# Pairing a minibinder with a strand of a urease accessory protein

How does a small protein grip an exposed β-strand? Backbone hydrogen bonds can align the partners, but the side chains must then suit a surface that mixes hydrocarbon with charge. Our target is a urease accessory protein from Microbacteriaceae, and our binder has 64 residues. All structures and binding effects here are computed estimates, untested by experiment.

Target sequence: MAVRAGDPRAHVDLVVGSLAPRLVSRTSNSAHVAVSAAGMLLLGGDVVHVEVDVGPDSTLELEDVGGTVAYPATGAASRWTLDARVGSGGTLLWRALPLVVAEGARVERRTELGLDTGARAVIRETIVLGRQGESGGTLTSQVSIADADGPVLFETLEVDGSAPEPGVLGPARVLDAVVAVGFRPGAEPGAMQLDQPGAVARHLGDQTHESRLDDVWARWSTGARSLGGVVAPAPASGGSPPREVEARSIE

Starting binder: MEKFESVKEAINYLVKKYKPFLYTYVPSEDKRTYYVTITTKDKILEFVVKLIDGEAWLIKEEES

Here is the predicted structure of the unmutated complex.
């Protein structure tokens, strides 16, 4: 899927495939797109490939509204790949709902993100090992992020909900993360700082609602969106929204 | 201090030795230093890998 700034509205190209994207809203330089896996399932041998192209000075917010369950595989592992490019001064906001890795499932996940000069991204990823009452399957997830000056971050997650061996996740069944790159996100205690502008906040626990990363995602995505419109941020209607933890400025 | 043919080989050595469920490496701005974090169920370990004359040198840093 792709977004480019336009007058009076951004140009948005959506392709229906393994994901069912739906345009929620757009402005002249931004789009909010909701996606869900068709059938909300990931079966053994399934291949999901998502291509994202964010144009210069444009913002794309992708929201996974359904979540996904990976089911037991008798053959090849299922594969999920994301290839994303963010054009100069562009912004990608990706909020994934949980991927549940059911017992006996085998999932290979790969994320590749390229940032052009002045581009930024915030990505939320949540993995749950097992449905209620089961141990969970296996997952390998690799993340590679680069900008115009070269590599920024590499990360690999390898979990097996059934194995008691070292290198297996301890008692936690939920792995939750927010990754910010291309800008300095607001302070968060315990977040890993990147050498270049960026940070990773992570939660390991038993249940998804125990994570405070909803608030981190909201704060970091708001920061990224503000930088994405540095010259002309969107005005708030009649002032700051009431009860918002972090209000957008009005000029 | 141990020498490897590449940063990837140094990372593979650490992964085989510690068997983490999560590992992260972050290059420095000049791409000559890699900050490596190894996470196991029990602890988080930090290492530095430096590229010197086309070779990767693993520098052991103590855990905190």
């Amino acid at each position: 899927m792709a977004v480019r700034a336009g007058d009076p509205r951004a140009h948005v190209d959506l392709v229906v495939g393994s994901l069912a994207p739906r345009l929620v809203s757009r402005t002249s330089n931004s789009a909010h797109v909701a996606v869900s896996a068709a059938g909300m399932l990931l079966l053994g041998g399934d291949v999901v490939h998502v291509e994202v192209d964010v144009g210069p000075d444009s913002t794309l917010e992708l929201e996974d509204v359904g979540g996904t369950v990976a089911y037991p595989a008798t053959g090849a592992a299922s594969r999920w790949t994301l290839d994303a490019r963010v054009g100069s001064g562009g912004t990608l906001l990706w909020r994934a709902l949980p991927l549940v890795v059911a017992e006996g499932a085998r999932v290979e996940r790969r994320t590749e993100l390229g940032l052009d000069t002045g581009a930024r991204a915030v990505i939320r990823e949540t993995i749950v090992l097992g449905r209620q009452g089961e141990s969970g399957g296996t997952l390998t997830s690799q993340v590679s992020i680069a900008d115009a000056d070269g590599p920024v971050l590499f990360e690999t997650l390898e979990v097996d909900g059934s194995a008691p061996e070292p290198g297996v996740l301890g008692p936690a069944r939920v792995l939750d993360a927010v990754v910010a790159v291309g800008f300095r996100p607001g302070a968060e205690p315990g977040a890993m700082q990147l050498d270049q502008p960026g940070a990773v906040a992570r939660h390991l626990g038993d249940q998804t609602h125990e994570s405070r990363l909803d608030d981190v995602w909201a704060r970091w995505s708001t920061g990224a969106r503000s930088l994405g419109g540095v010259v002309a941020p969107a005005p708030a209607s009649g002032g700051s929204p009431p009860r918002e933890v972090e209000a957008r400025s009005i000029e | 201090m141990e020498k490897f043919e590449s940063v990837k080989e140094a990372i593979n050595y650490l992964v085989k030795k510690y068997k983490p469920f999560l590992y992260t490496y972050v290059p420095s701005e000049d791409k000559r230093t890699y900050y490596v974090t190894i996470t196991t169920k029990d602890k988080i370990l930090e290492f530095v890998v430096k590229l010197i004359d086309g070779e990767a040198w693993l520098i052991k840093e103590e855990e905190s």

The binder's second strand pairs through the backbones of F21, Y23 and Y25 with target E158, T156 and F154. Every swap is in the binder, and residues numbered above 64 belong to the target. Each trial is compared with the parent sequence, the best design so far.

## The pairing strand and the loop after it

Problem: Do K19I and V26L make the association less stable?

Solution: Yes, it is predicted to be far less stable. Loop residue K19 has no steady target contact, while V26 rests against target L194 and D195. The variant cannot be placed reliably, and neither swap can be blamed alone.

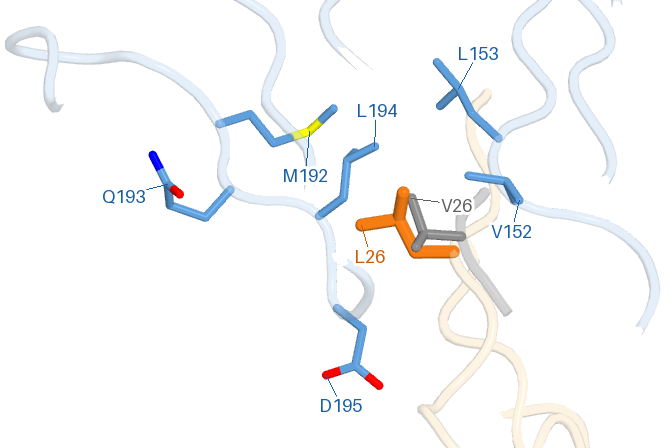
V26L near target L194 and D195, with the old side chain gray, the new one orange and target residues blue. The close-ups each come from a single predicted structure, whose polar contacts are dashed; the text counts only contacts that most of the models share.

Problem: Does the F21V variant bind more tightly than the parent sequence?

Solution: No, predicted binding is much weaker. F21 nestles against target V168, L169 and L204, whereas the variant finds no convincing arrangement. Valine is probably too short to fill this hydrophobic patch.

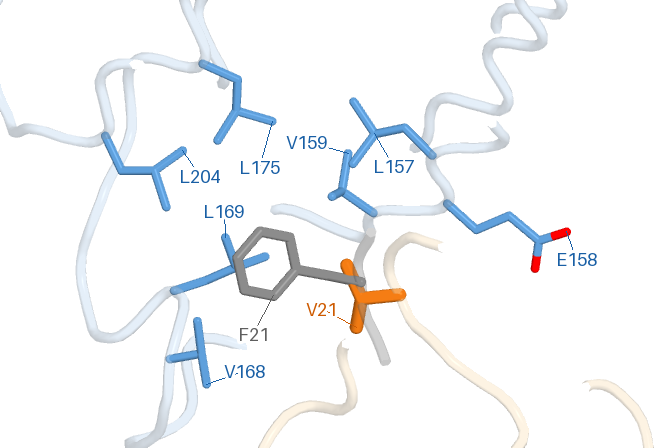
F21V beside target V168, L169 and L204.

Problem: How would E29H and K31S change engagement with the target?

Solution: Modeled engagement is essentially unchanged. H29 keeps the backbone hydrogen bond to target D195. K31 lies against target G150 and P151 and bonds to the latter's backbone, while serine only grazes P151, so those contacts appear dispensable.

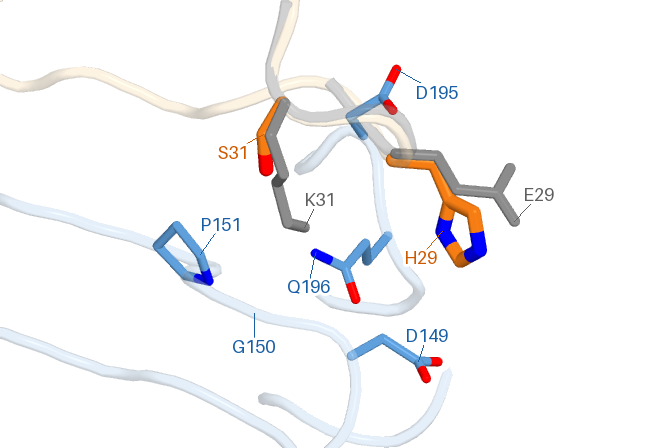
E29H and K31S near target G150, P151 and D195.

Problem: Is T24L deleterious to binding?

Solution: Yes, it is predicted to be deleterious. T24 touches target E155 and M192 and hydrogen-bonds to E155. Leucine keeps the packing and reaches target L153, but cannot form that bond, a loss that seems to outweigh contacts gained here and farther along the strand.

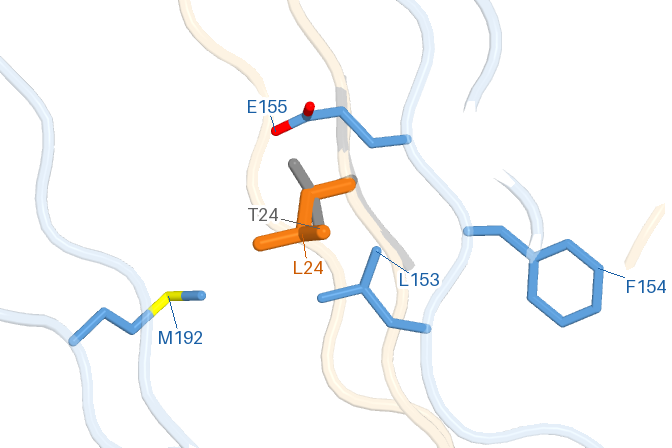
T24L among target L153, E155 and M192.

Problem: Where does Y23W land relative to the parent sequence?

Solution: Above it in predicted binding. Tryptophan preserves the backbone bond and packing with target T156, and its larger ring also reaches E158, which plausibly explains the gain. Y23W joins the parent sequence.

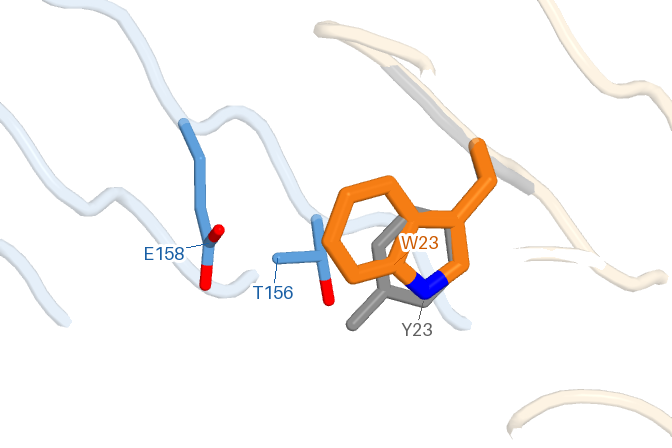
Y23W beside target T156 and E158.

## The strand and its flanking contacts

Problem: Assess whether F21L with K41I damages binding.

Solution: It does; predicted binding suffers. L21 keeps the backbone bond but loses phenylalanine's contacts with target V159, V168, L169 and L204. Loop position 41 trades target P166 and G170 for V168 and L169. The missing ring is the likelier cause, though this trial cannot separate the swaps.

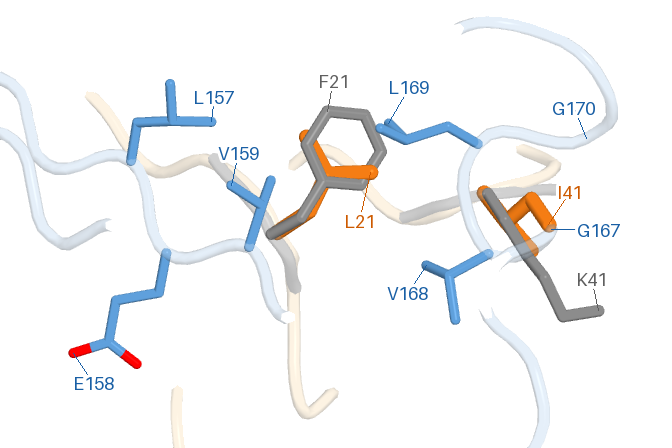
F21L and K41I near target V159, V168 and L169.

Problem: Do T24N and K41I make the association less stable?

Solution: No, computed stability is about the same. Asparagine, polar like threonine, retains the hydrogen bond to target E155 and adds contact with L153. I41 moves onto target L169, while F21 loses V168. Tolerance of K41I here strengthens our suspicion of F21L.

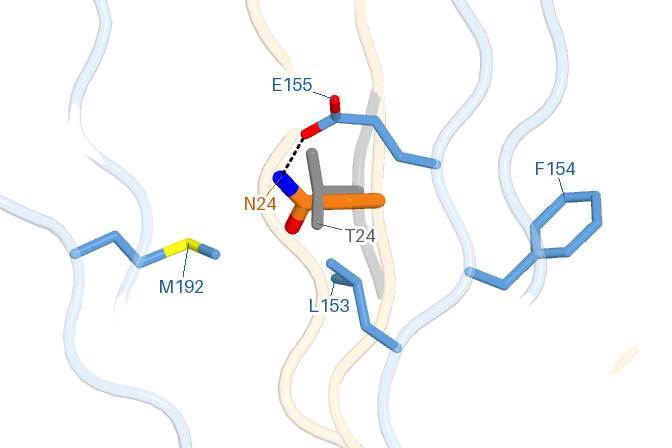
T24N among target L153, E155 and M192.

Problem: Does the K41R variant bind more tightly than the parent sequence?

Solution: No, predicted binding is essentially unchanged. Arginine conserves the positive charge and the contacts with target P166 and G170. It picks up target V168 as F21 lets go of it, perhaps an even exchange. The parent sequence still carries only Y23W.

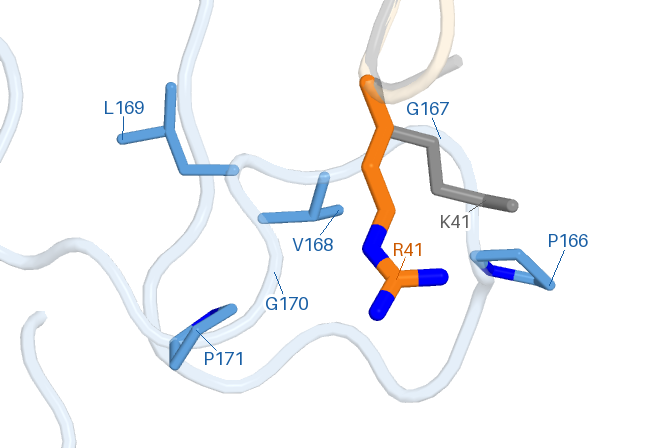
K41R near target P166, V168 and G170, with the old binder superimposed on the new pose.

Problem: How would P27N change engagement with the target?

Solution: It is expected to weaken engagement. Proline sits against target P151 and V152. Asparagine hydrogen-bonds to both backbones and, through its own backbone, to target Q196. Elsewhere, K31 gains a salt bridge to target D147, but F21 and T24 lose some packing. The new polar contacts may not repay the loss of proline's rigid fit.

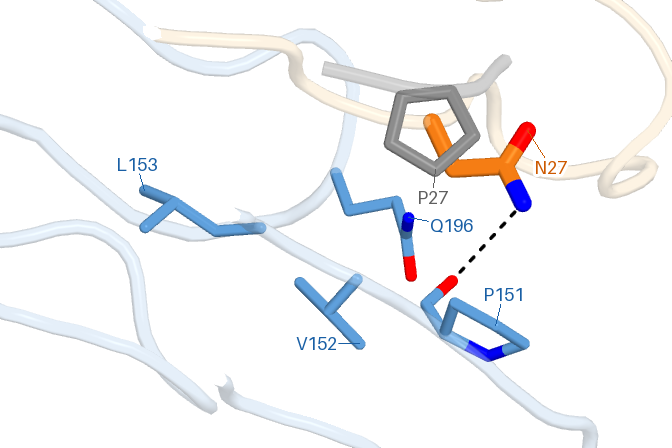
P27N beside target P151, V152 and Q196.

## From the hydrophobic patch to the middle of the strand

Problem: Is P20L with F21R deleterious to binding?

Solution: Yes, severely so in the prediction. Position 20 makes no lasting contact either way. R21 forms a salt bridge with target E165 and still touches V168 and L169, but abandons V159 and L204. A charged side chain seems a poor substitute for the ring, although losing proline may also matter.

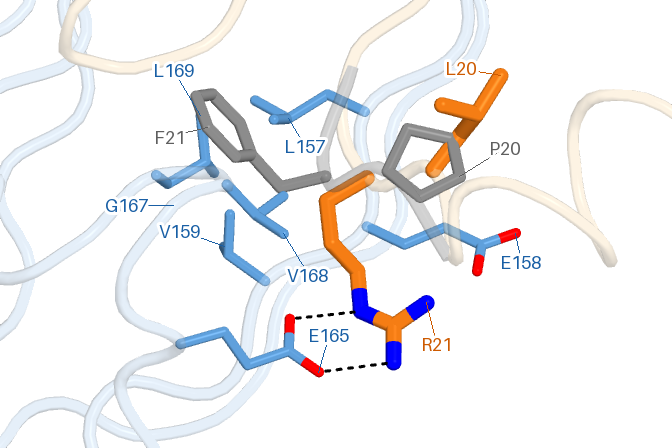
P20L and F21R with target E165, V168 and L169.

Problem: Where does T24F with Y25W land relative to the parent sequence?

Solution: Below it in modeled binding. W25 retains tyrosine's backbone bond and packing with target F154. F24 touches target E155 and M192 without the hydrogen bond, echoing T24L, though either swap could contribute.

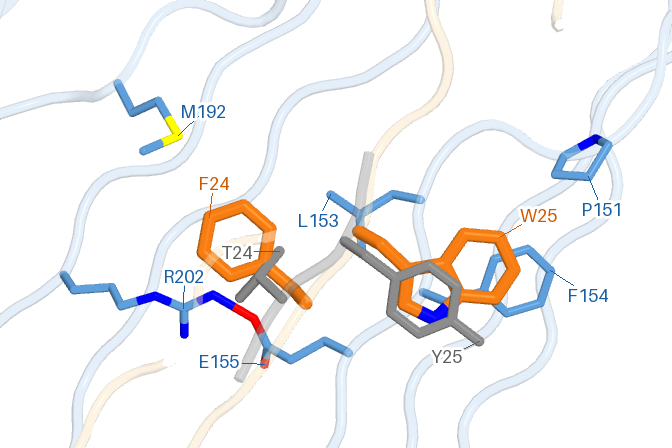
T24F and Y25W near target F154, E155 and M192.

Problem: Assess whether L22R with Y25R damages binding.

Solution: It does; predicted binding suffers greatly. In the parent sequence, L22 lies against target E155, L157 and R202, and Y25 against F154. The variant has no dependable placement, so disrupted packing and repulsion from R202 remain conjectures.

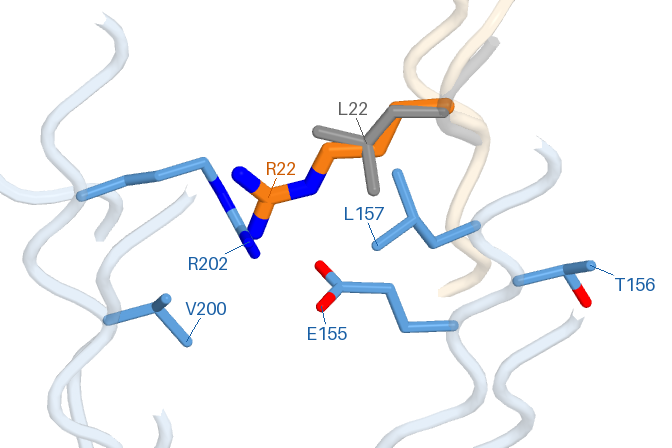
L22R near target E155, L157 and R202, with the variant superimposed on the earlier design's pose.

Problem: Do Y18Q and L22D make the association less stable?

Solution: Yes, computed stability falls sharply, and again no reliable complex emerges. Helix residue Y18 has no steady target contact, though it could support the fold. With both charges faring badly at 22, we suspect that leucine's nonpolar packing matters, but each came with another swap.

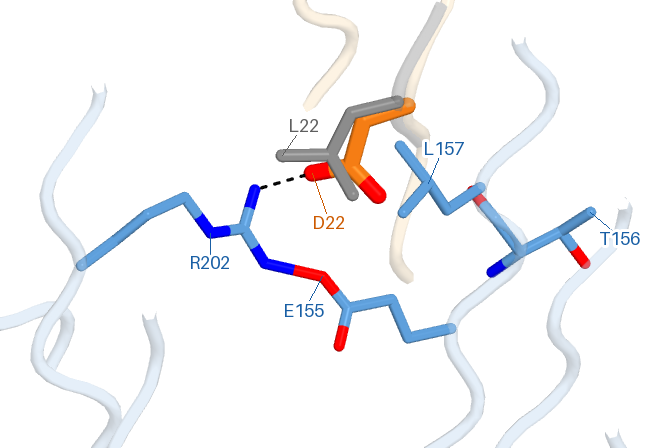
L22D beside target E155, L157 and R202.

Problem: Does the T24Y variant bind more tightly than the parent sequence?

Solution: No, predicted binding is far weaker. Tyrosine touches target E155 and M192 but loses the hydrogen bond, presumably because its ring carries the hydroxyl too far out. F21 and K41 also lose target V168 and G170, respectively, suggesting that the bulk disturbs the wider fit.

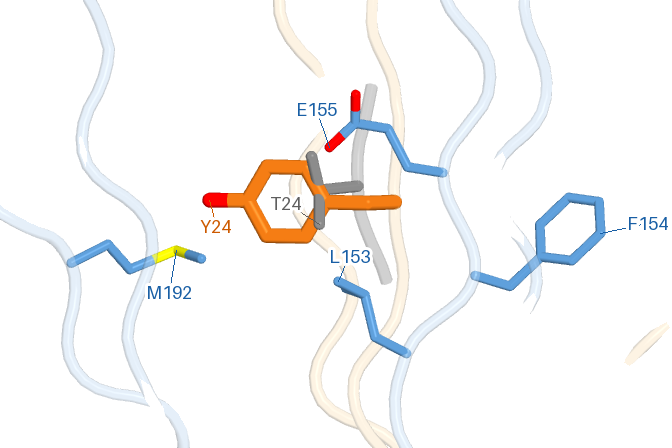
T24Y among target L153, E155 and M192.

## The periphery and the pairing strand

Problem: How would E29K and T37V change engagement with the target?

Solution: They strengthen modeled engagement. The contacts do not explain why: position 29 keeps its backbone bond to target D195, and position 37, on the third strand, still only brushes M192. Lysine may suit the acidic neighborhood, or valine may steady the sheet. Both swaps are carried forward.

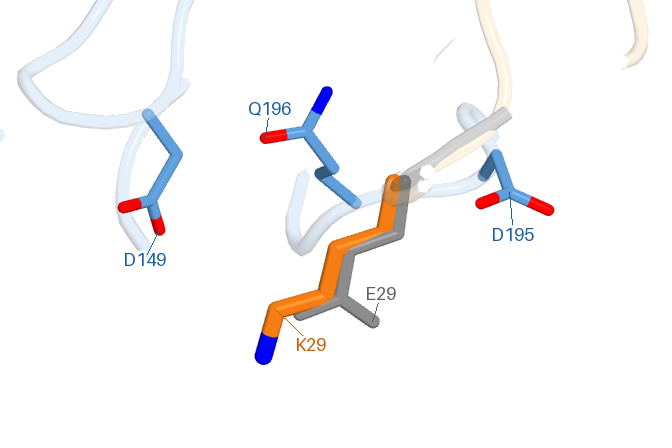
E29K near target D149, D195 and Q196.

Problem: Is Y25L with E62G deleterious to binding?

Solution: No, the pair is predicted to be advantageous. Leucine maintains the backbone bond and packing with target F154, while position 62, on the fifth strand, makes no steady contact before or after. The contacts leave the gain unexplained, and both swaps enter the parent sequence.

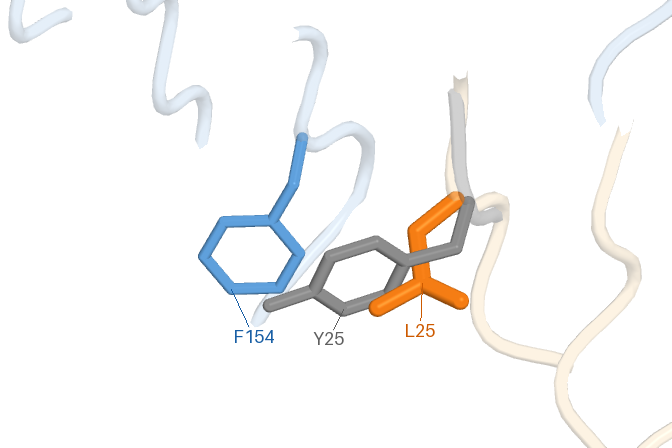
Y25L beside target F154.

Problem: Where does F21Y with L22F land relative to the parent sequence?

Solution: Far below it in predicted binding. F21 now contacts target V159, L169, L175 and L204; tyrosine leaves them to touch G167 and hydrogen-bond to the E165 backbone. F22 trades target E155 for L204. The hydroxyl may resist burial, or the neighboring ring may crowd it out.

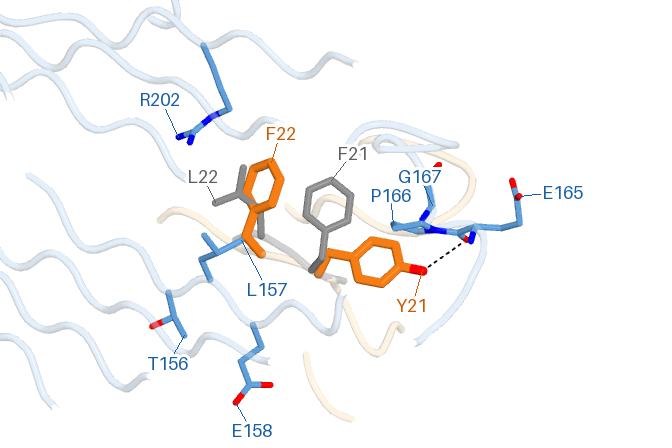
F21Y and L22F near target L157, E165, G167 and R202.

## The whole interface

The best design carries Y23W, Y25L, E29K, T37V and E62G. It is predicted to bind far better than the start, with a confidently modeled interface.

Final binder: MEKFESVKEAINYLVKKYKPFLWTLVPSKDKRTYYVVITTKDKILEFVVKLIDGEAWLIKEGES

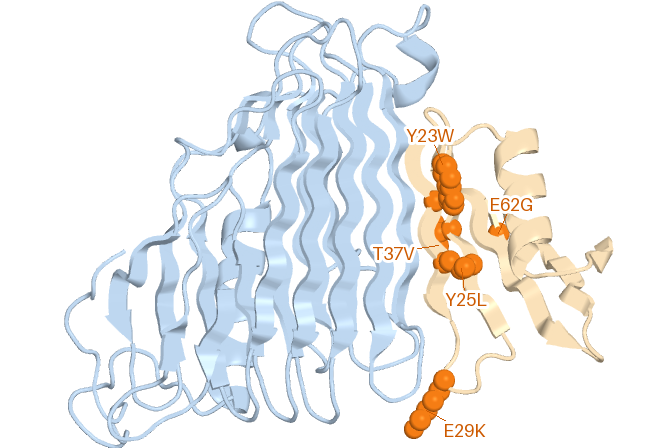
The final complex, with the target pale blue, the binder pale orange and side chains that differ from the start as orange spheres.

So what does this target want? The predictions favor a strand paired with target F154, T156 and E158, with phenylalanine at binder position 21 filling the hydrophobic patch and leucine at 22 against target L157. They favor a broad tryptophan ring at 23, a small polar side chain at 24 that hydrogen-bonds to target E155, and proline at 27. Nonpolar leucine at 25 and valine at 26 complete the strand, though neither is tested alone. Likewise, K29, V37 and G62 have support only from paired swaps, while loop positions 31 and 41 appear tolerant.

The predictions argue against smaller or more polar side chains at 21, bulky ones at 24 and, with less certainty, charge at 22. A new hydrogen bond or salt bridge seems a poor bargain here when it costs the strand its hydrophobic packing.